# Mutations in a nanobody directed at an Smr domain

A helical lysine, flanked in sequence by an isoleucine and a phenylalanine, is the landmark of the site examined here. The target was an Smr domain-containing protein from a Rhodobiaceae bacterium, and the binder was a nanobody (VHH). All structures and effects described are predictions from modelling, and none was measured in the laboratory.

Target sequence: MKKLSESDLLLWRKTNKDNPFEYKEMIRNLEAPTPTSLPREILKKLANKKLPIDATLDLHGYDRISAREQAIKFIKGSVNSRCKYVCIITGKGKGLVRDSVLSYLKEKDSFLFVVGYSSAHRLQGGDGAIIIHLRKKKH

Starting nanobody: QVQLVESGGGLVQVGGSLRLSCVVSGSISRLSIMGWYRQAPGKRREMVADIFGDDYPDYAGSVKGRFTISRDNAKKTSYLQMNNVKPEDTGVYYCRLNGAGSYWGQGTQVTVSS

Co-folded model of the target and the binder:
């Protein structure tokens, strides 16, 4: 699922007029802020285990299309499970898996779910892993 | 040590049904992806279905509407319900668990006969 069309949004709006919270949530998705880098202090605390990594997904060895699909599923599911910080292991090889995940993180479709992301601290894999700060689920 | 064991494979007639199971031995996070892949002779292994936790299933287009993936985290088991099977569903079916590590089962043969 790549993105909502305007016709899908209009149909959803019309269908959900009796549920204004769902309508506001849909509009909020279209206007979510762009993700930023994580502060260096947070990355250090995660590496030193002073802050937990709530879930980890290992994608090294995947092809780029499968890696993207798995990352999306993991991110959305982790938001629904109220995770705050998660880690995706991409490996360092040719960079195809890493680039595929980063491409999704730069798309508007991710902005509802992701507050920020950065390469992991070198003690947690450096450029072979991505730390993601997930947006809080409001329910 | 994490190991995955598939069961339920075998011979099934075209149009019939079969249910595959995959049991995980060892520790498993509910915040992981379990999936089913298949490989026909001479072809590449392809994804059939996967599921995050016990929700968020996805399917290959060729099986959508006919196959259902589910997961019981208490039993550490993934299920693939195969309905209305076709000859092209023949192959070795592999269970996969992906989370902090990535693990595969040894596979179970499914053969669809006319």

Residues are numbered sequentially along each chain, not by an antibody scheme. Each variant was made from, and compared with, the best design up to that point, called the working design.

## 1. p.Asp50Ser

The first mutation replaced binder Asp50 in CDR2 with serine. The starting design had no reliable pose, so the aspartate had no assignable partners. With p.Asp50Ser in place, the binder was predicted to outperform the start, and it became the working design. Ser50 only grazed target Gln70 and Lys73, too little contact to explain the gain.

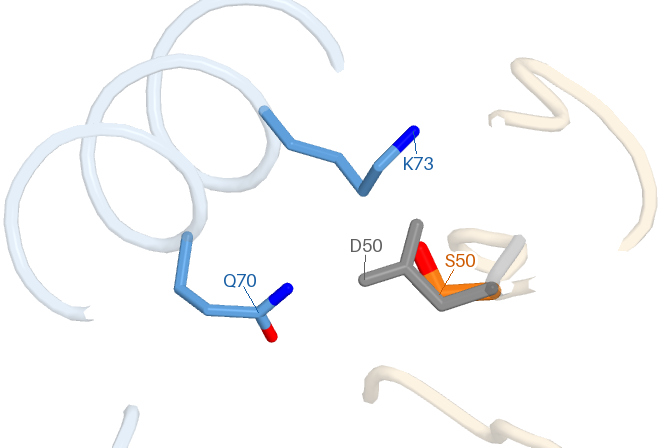
Close-up of p.Asp50Ser near target Gln70 and Lys73, with the old side chain in gray, the new one in orange and target residues in blue. Only one of the repeated predictions is pictured each time, with dashes for its possible hydrogen bonds; some don't hold up in repeat predictions, and the text doesn't count them.

## 2. p.Tyr56Asp

Binder Tyr56 in CDR2, changed here to aspartate, had rested on target Gly77 and Asn80 and hydrogen-bonded to Asn80 and, through a backbone group, to Lys73. Predicted affinity worsened sharply, and the mutation was dropped. No dependable pose remained, probably because a short, charged side chain could not cover the helix as the ring had.

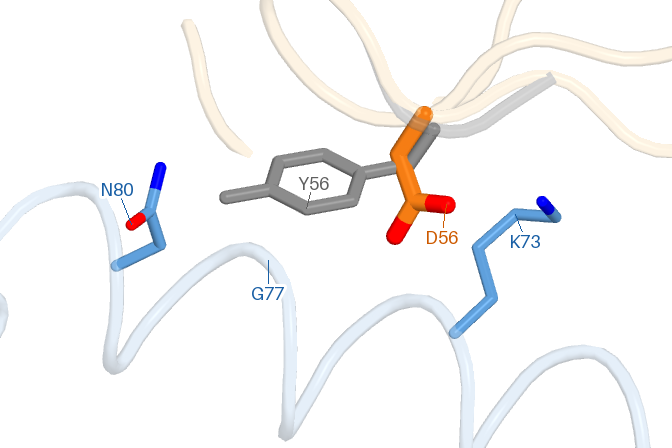
The p.Tyr56Asp variant laid onto the earlier pose, with target Lys73, Gly77 and Asn80.

## 3. p.Ser32Thr

Threonine added a methyl group at binder Ser32, a CDR1 residue with no consistent target contact. The mutation appeared unfavorable to predicted binding and was not kept. The pose became uncertain. Contacts did not account for this, although a branched side chain may have disturbed the loop.

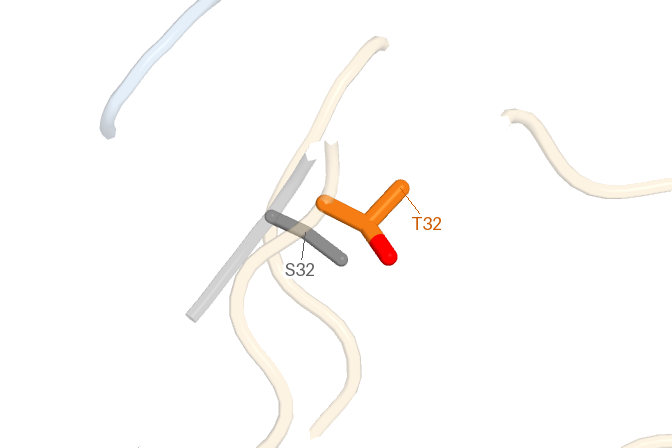
Close-up of p.Ser32Thr, with no target residue near enough to be drawn.

## 4. p.Phe52Leu

Binder Phe52 in CDR2, replaced by leucine, had lain against target Lys73, Phe74, Gly77 and Ser78. This variant was predicted to fall far short of the working design and was discarded. It could not be placed with confidence. Glycine leaves a helix surface open, and a flat ring probably fitted over Gly77 better than branched leucine did.

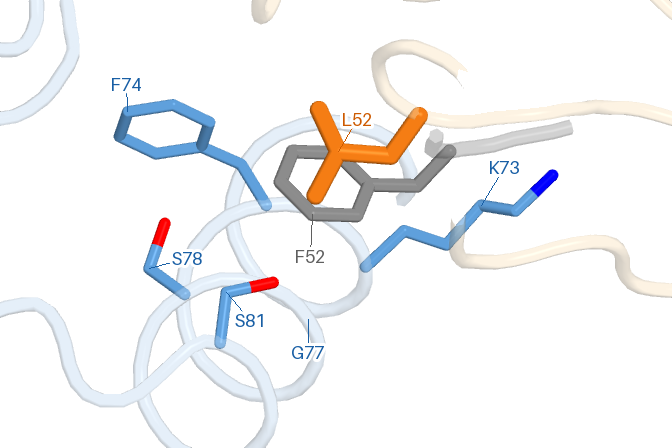
Close-up of p.Phe52Leu with target Lys73, Phe74, Gly77, Ser78 and Ser81.

## 5. p.Ile33Phe

Phenylalanine was introduced at binder Ile33 in CDR1, which had touched target Leu57, Gln70 and Lys73. Modelled affinity improved greatly, and the variant became the working design.

Phe33 kept those partners and also reached target Phe74, suggesting that the ring better filled the space between the Leu57 strand and the helix. Elsewhere, binder Asn98 gained a hydrogen bond to target Gln70. Binder Phe52 lost contact with Lys73, and binder Tyr56 lost its hydrogen bonds to Lys73 and Asn80.

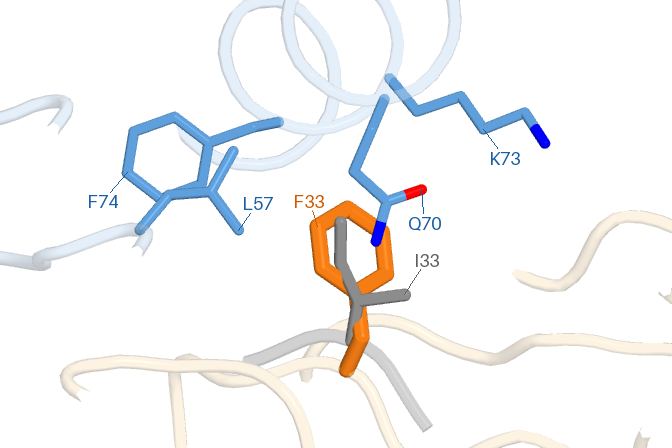
Close-up of p.Ile33Phe with target Leu57, Gln70, Lys73 and Phe74.

## 6. p.Phe52Leu and p.Gly99Pro

Leucine at binder position 52 was paired with proline at position 99 in CDR3. Phe52 had contacted target Phe74 and Gly77, while Gly99 had formed a main-chain hydrogen bond with target Asp58. The pair seemed highly unfavorable to predicted binding and was rejected. No reliable pose emerged. Leucine had already been harmful alone, so the effect of proline, which restricts the backbone and lacks an amide hydrogen, could not be separated.

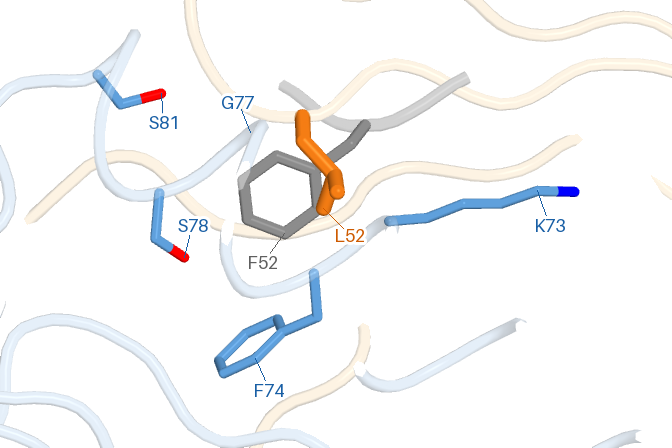
Close-up of p.Phe52Leu with target Lys73, Phe74, Gly77, Ser78 and Ser81.

## 7. p.Ser50Asp and p.Asn98Met

This variant restored aspartate at binder position 50 and put methionine at position 98 in CDR3. Ser50 had no persistent contact by this stage. Asn98 had hydrogen-bonded to target Tyr62, Gln70 and the Asp58 backbone, and had leaned on Tyr62. With both mutations, the binder was predicted to outperform the working design by a wide margin, and both were carried forward.

Asp50 formed a salt bridge with target Lys73 and a hydrogen bond to Gln70, while Met98 packed against Gln70. Binder Leu31 gained contact with target Asp54 and Cys83, and binder Phe52 with Ser78, whereas binder Arg96 stopped packing against Tyr62. The charge pair was a plausible contributor, but neither mutation was tested alone here. Since removing Asp50 had helped at first, its value probably depended on its neighbours, perhaps Phe33 or Met98.

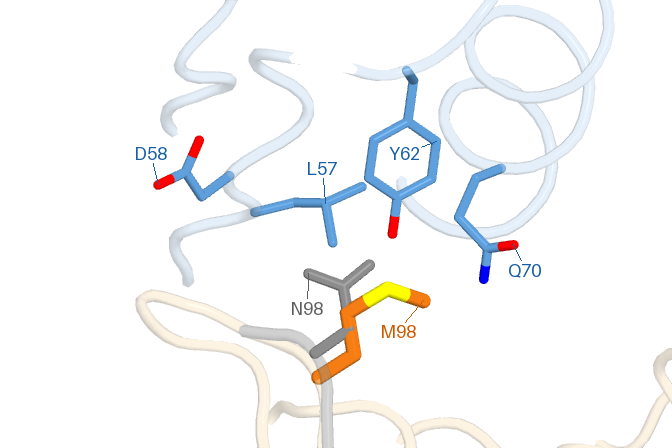
Close-up of p.Asn98Met with target Leu57, Asp58, Tyr62 and Gln70.

## 8. p.Phe33Ser

Serine replaced binder Phe33, whose ring had sat among target Leu57, Gln70, Lys73 and Phe74. Computed affinity dropped steeply, and Phe33 was retained. The variant lacked a trustworthy pose, presumably because so small a side chain left this largely nonpolar space empty.

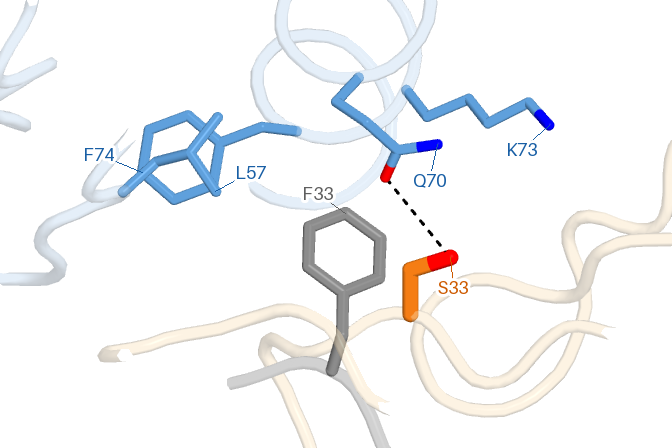
Close-up of p.Phe33Ser with target Leu57, Gln70, Lys73 and Phe74.

## 9. p.Phe33Asp

The same binder ring, in contact with target Leu57, Gln70, Lys73 and Phe74, was next exchanged for aspartate. The mutation appeared strongly detrimental to predicted binding and was set aside. Again the pose was unresolved. Although Lys73 was close, any attraction probably could not repay the lost packing and the cost of burying a charge beside Leu57 and Phe74.

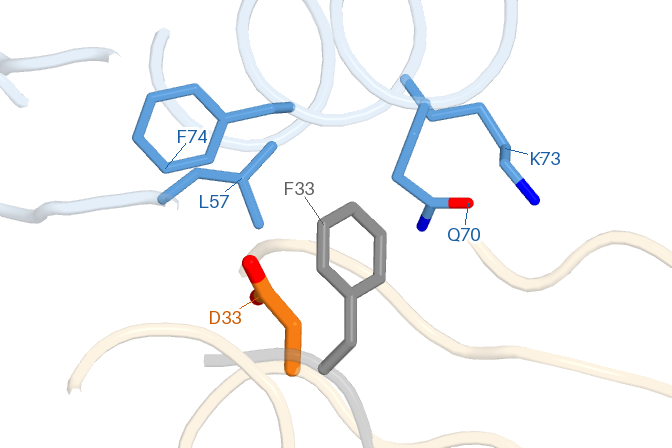
The p.Phe33Asp variant laid onto the earlier pose, with target Leu57, Gln70, Lys73 and Phe74.

## 10. p.Phe52Tyr and p.Tyr56Arg

Both of these CDR2 mutations changed rings facing the target helix. Binder Phe52 had covered Phe74, Gly77 and Ser78, and binder Tyr56 had covered Lys76, Gly77 and Asn80. The resulting binder was predicted to perform far below the working design and was not pursued. It had no credible pose. The added hydroxyl may have been crowded, or arginine repelled by the target's lysines, but the causes could not be distinguished.

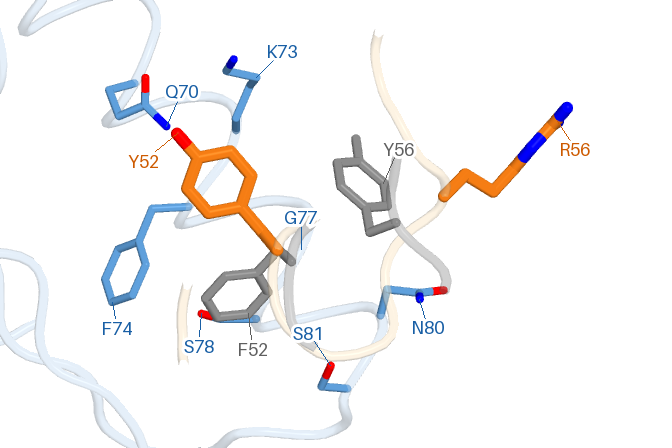
The variant with p.Phe52Tyr and p.Tyr56Arg laid onto the earlier pose, with target residues including Lys73, Phe74, Gly77, Ser78 and Asn80.

## 11. p.Asp55Ser and p.Met98Thr

Binder Asp55 in CDR2, which had only brushed target Asn80, became serine, and Met98, which had rested on target Gln70, became threonine. Predicted affinity was roughly maintained, and the working design stayed unchanged.

Ser55 made no lasting contact. Thr98 packed against target Leu57 and Tyr62 and hydrogen-bonded to Tyr62, and binder Arg96 regained its packing there. Binder Leu31 lost contact with target Asp54 and Cys83, as did Phe52 with Ser78. These gains and losses may have offset each other, suggesting some latitude at the two positions.

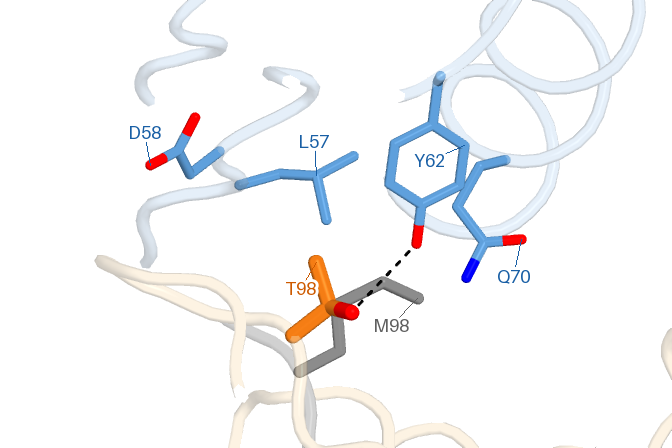
Close-up of p.Met98Thr with target Leu57, Asp58, Tyr62 and Gln70.

## 12. p.Phe33Leu and p.Phe52Leu

Leucine replaced binder Phe33, which had touched target Leu57, Gln70, Lys73 and Phe74, and binder Phe52, which had touched Phe74, Gly77 and Ser78. The combination seemed very unfavorable to modelled binding and was dropped. No pose could be assigned with confidence. Hydrophobicity alone was apparently insufficient, although the change at position 52 could have accounted for the loss by itself.

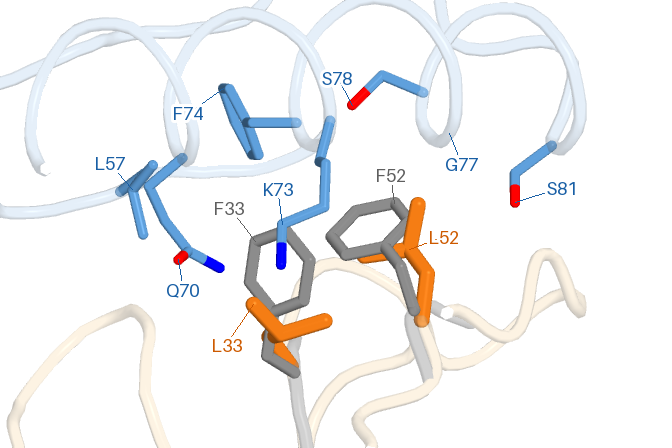
The variant with p.Phe33Leu and p.Phe52Leu laid onto the earlier pose, with target residues including Leu57, Lys73, Phe74 and Gly77.

## 13. p.Arg96Tyr

Binder Arg96 in CDR3, a hydrogen-bond partner of target Tyr62, was changed to tyrosine. The variant was predicted to underperform the working design severely, so arginine stayed. Its pose was unreliable. A rigid ring may have been unable to reproduce the reach of arginine, or may have reshaped the base of CDR3.

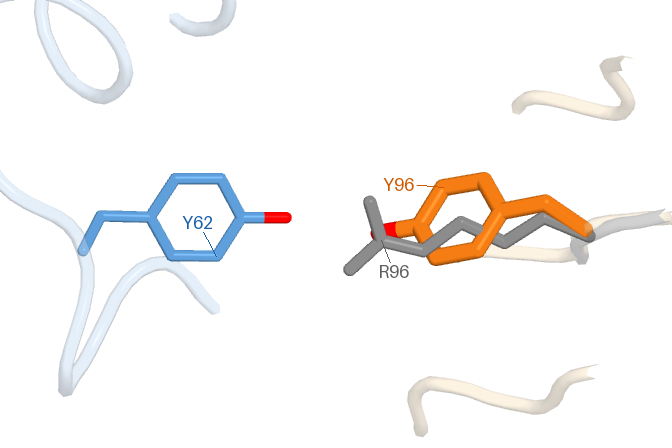
The p.Arg96Tyr variant laid onto the earlier pose, with target Tyr62.

## 14. p.Asp58Asn

Asparagine replaced the binder's Asp58 in CDR2, which had packed against target Lys73 and formed a salt bridge with it. Predicted affinity worsened substantially, and the mutation was rejected. Asn58 still touched Lys73, but the salt bridge was gone. Because the two side chains are nearly identical in size, the loss pointed to the negative charge itself.

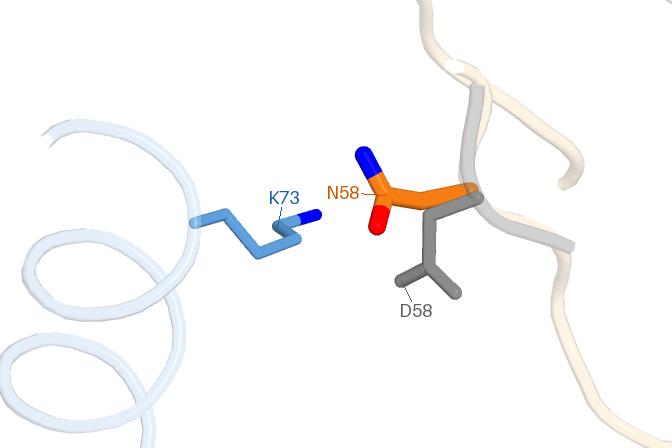
Close-up of the binder's p.Asp58Asn with target Lys73.

## 15. p.Phe33Ile and p.Gly99Ala

Binder position 33 reverted to isoleucine, and position 99 became alanine. Phe33 had contacted target Leu57, Gln70, Lys73 and Phe74, and Gly99 had bonded backbone to backbone with target Asp58. Together the mutations appeared highly adverse to predicted binding, and neither was kept. The pose was no longer well defined. Undoing the earlier gain at position 33 probably contributed, leaving the effect of alanine unknown.

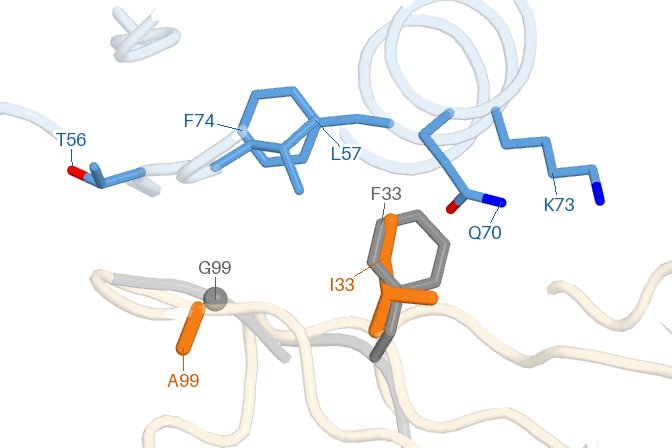
Close-up of p.Phe33Ile and p.Gly99Ala with target Thr56, Leu57, Gln70, Lys73 and Phe74.

## 16. p.Gly99Asn

Binder Gly99, with its main-chain hydrogen bond to target Asp58, was mutated alone to asparagine. With this change, the binder was expected to be far weaker than the working design, and glycine was retained. No convincing pose was found. The close approach to the target strand may have left no room for a side chain, or required a backbone conformation that favors glycine.

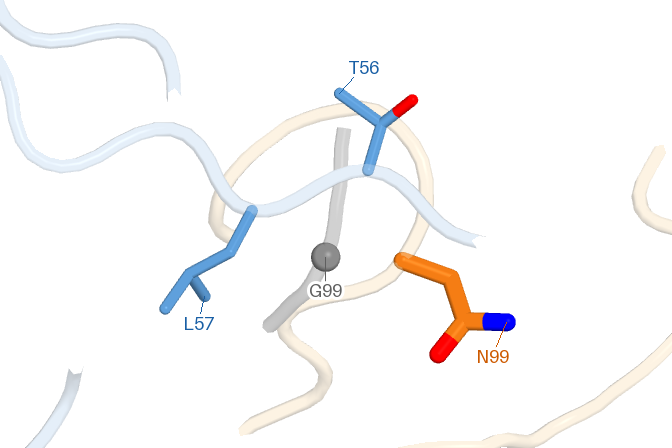
The p.Gly99Asn variant laid onto the earlier pose, with target Thr56 and Leu57.

## 17. p.Gly99Tyr

Tyrosine was then placed at binder Gly99, the same backbone partner of target Asp58. Modelled affinity fell heavily, and the variant was discarded. It too lacked a reliable pose. Every replacement of this glycine, alone or paired, had fared similarly, consistent with a constraint on space or backbone shape.

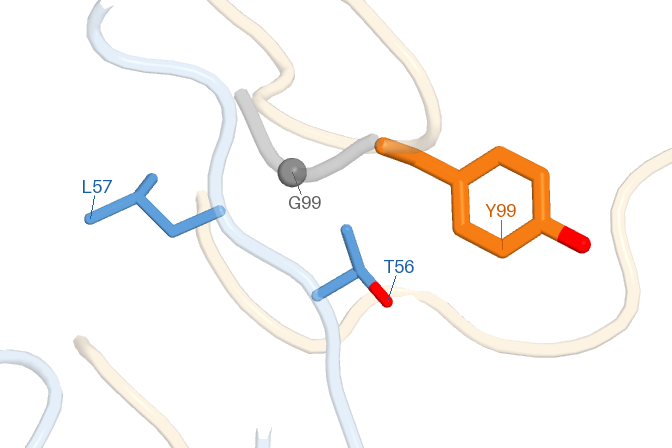
The p.Gly99Tyr variant laid onto the earlier pose, with target Thr56 and Leu57.

## 18. p.Phe52Trp

Tryptophan enlarged the ring at binder Phe52, which had lain on target Phe74, Gly77 and Ser78. The mutation seemed strongly unfavorable to predicted binding and was not adopted.

The binder shifted, placing Trp52 against target Ile89, Gly91, Lys92, Gly125 and Gly128. Binder Leu31 lost target Asp54, and binder Tyr56 lost Lys76 and Gly77. The indole was probably too large for the original position, which seemed to require both the flatness and the size of phenylalanine.

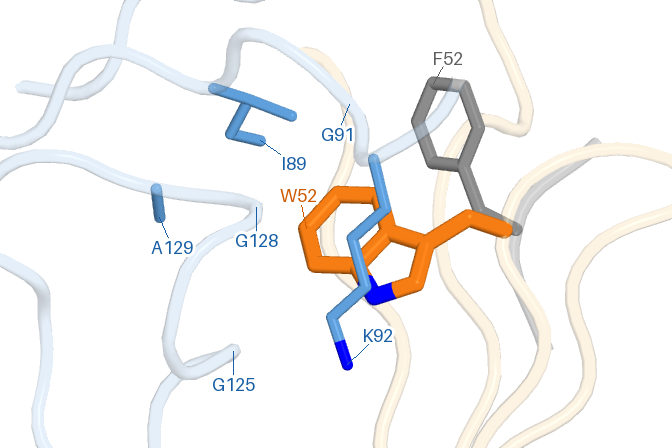
Close-up of p.Phe52Trp, with the old binder laid onto the new pose and target Ile89, Gly91, Lys92, Gly125, Gly128 and Ala129 drawn.

## The final design and the preferences of the target

Variant 7 was the best design overall, with a confidently modelled interface and far better predicted binding than the start. Because Asp50 had been restored, it differed from the start only by p.Ile33Phe and p.Asn98Met.

Final nanobody: QVQLVESGGGLVQVGGSLRLSCVVSGSISRLSFMGWYRQAPGKRREMVADIFGDDYPDYAGSVKGRFTISRDNAKKTSYLQMNNVKPEDTGVYYCRLMGAGSYWGQGTQVTVSS

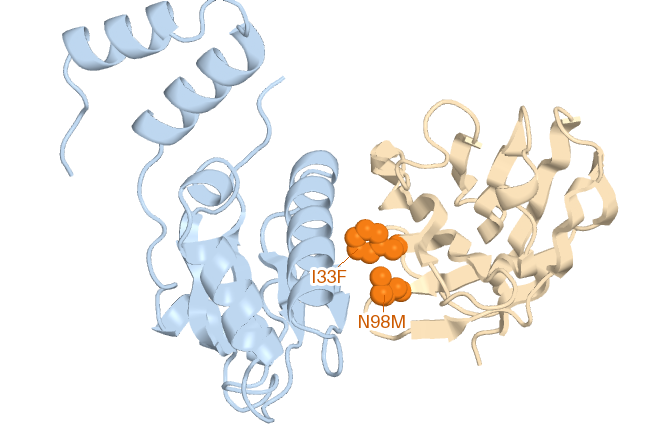
The whole final complex, with the target in pale blue, the binder in pale orange and side chains that differ from the start as orange spheres.

The predictions favored aromatic rings along the target helix: binder Phe33 between Leu57 and Phe74, Phe52 over Phe74, Gly77 and Ser78, and Tyr56 over Lys76, Gly77 and Asn80. They also favored negative charge beside target Lys73. The evidence was clearest for binder Asp58, while the support for Asp50 depended on context.

Along the target strand, the predictions favored binder Gly99, whose backbone bonded to target Asp58, and nearby they favored binder Arg96 against target Tyr62. Binder Ala100 paired with the backbone of target Thr56, and binder Leu31 packed against target Asp54, Ala55 and Cys83, although neither was mutated. Binder positions 55 and 98 appeared more permissive, accepting serine and threonine together.

The modelling argued against smaller or charged residues in place of the three rings, tryptophan at binder position 52, threonine at 32, tyrosine at 96, loss of the charge at 58, and adding a side chain at 99.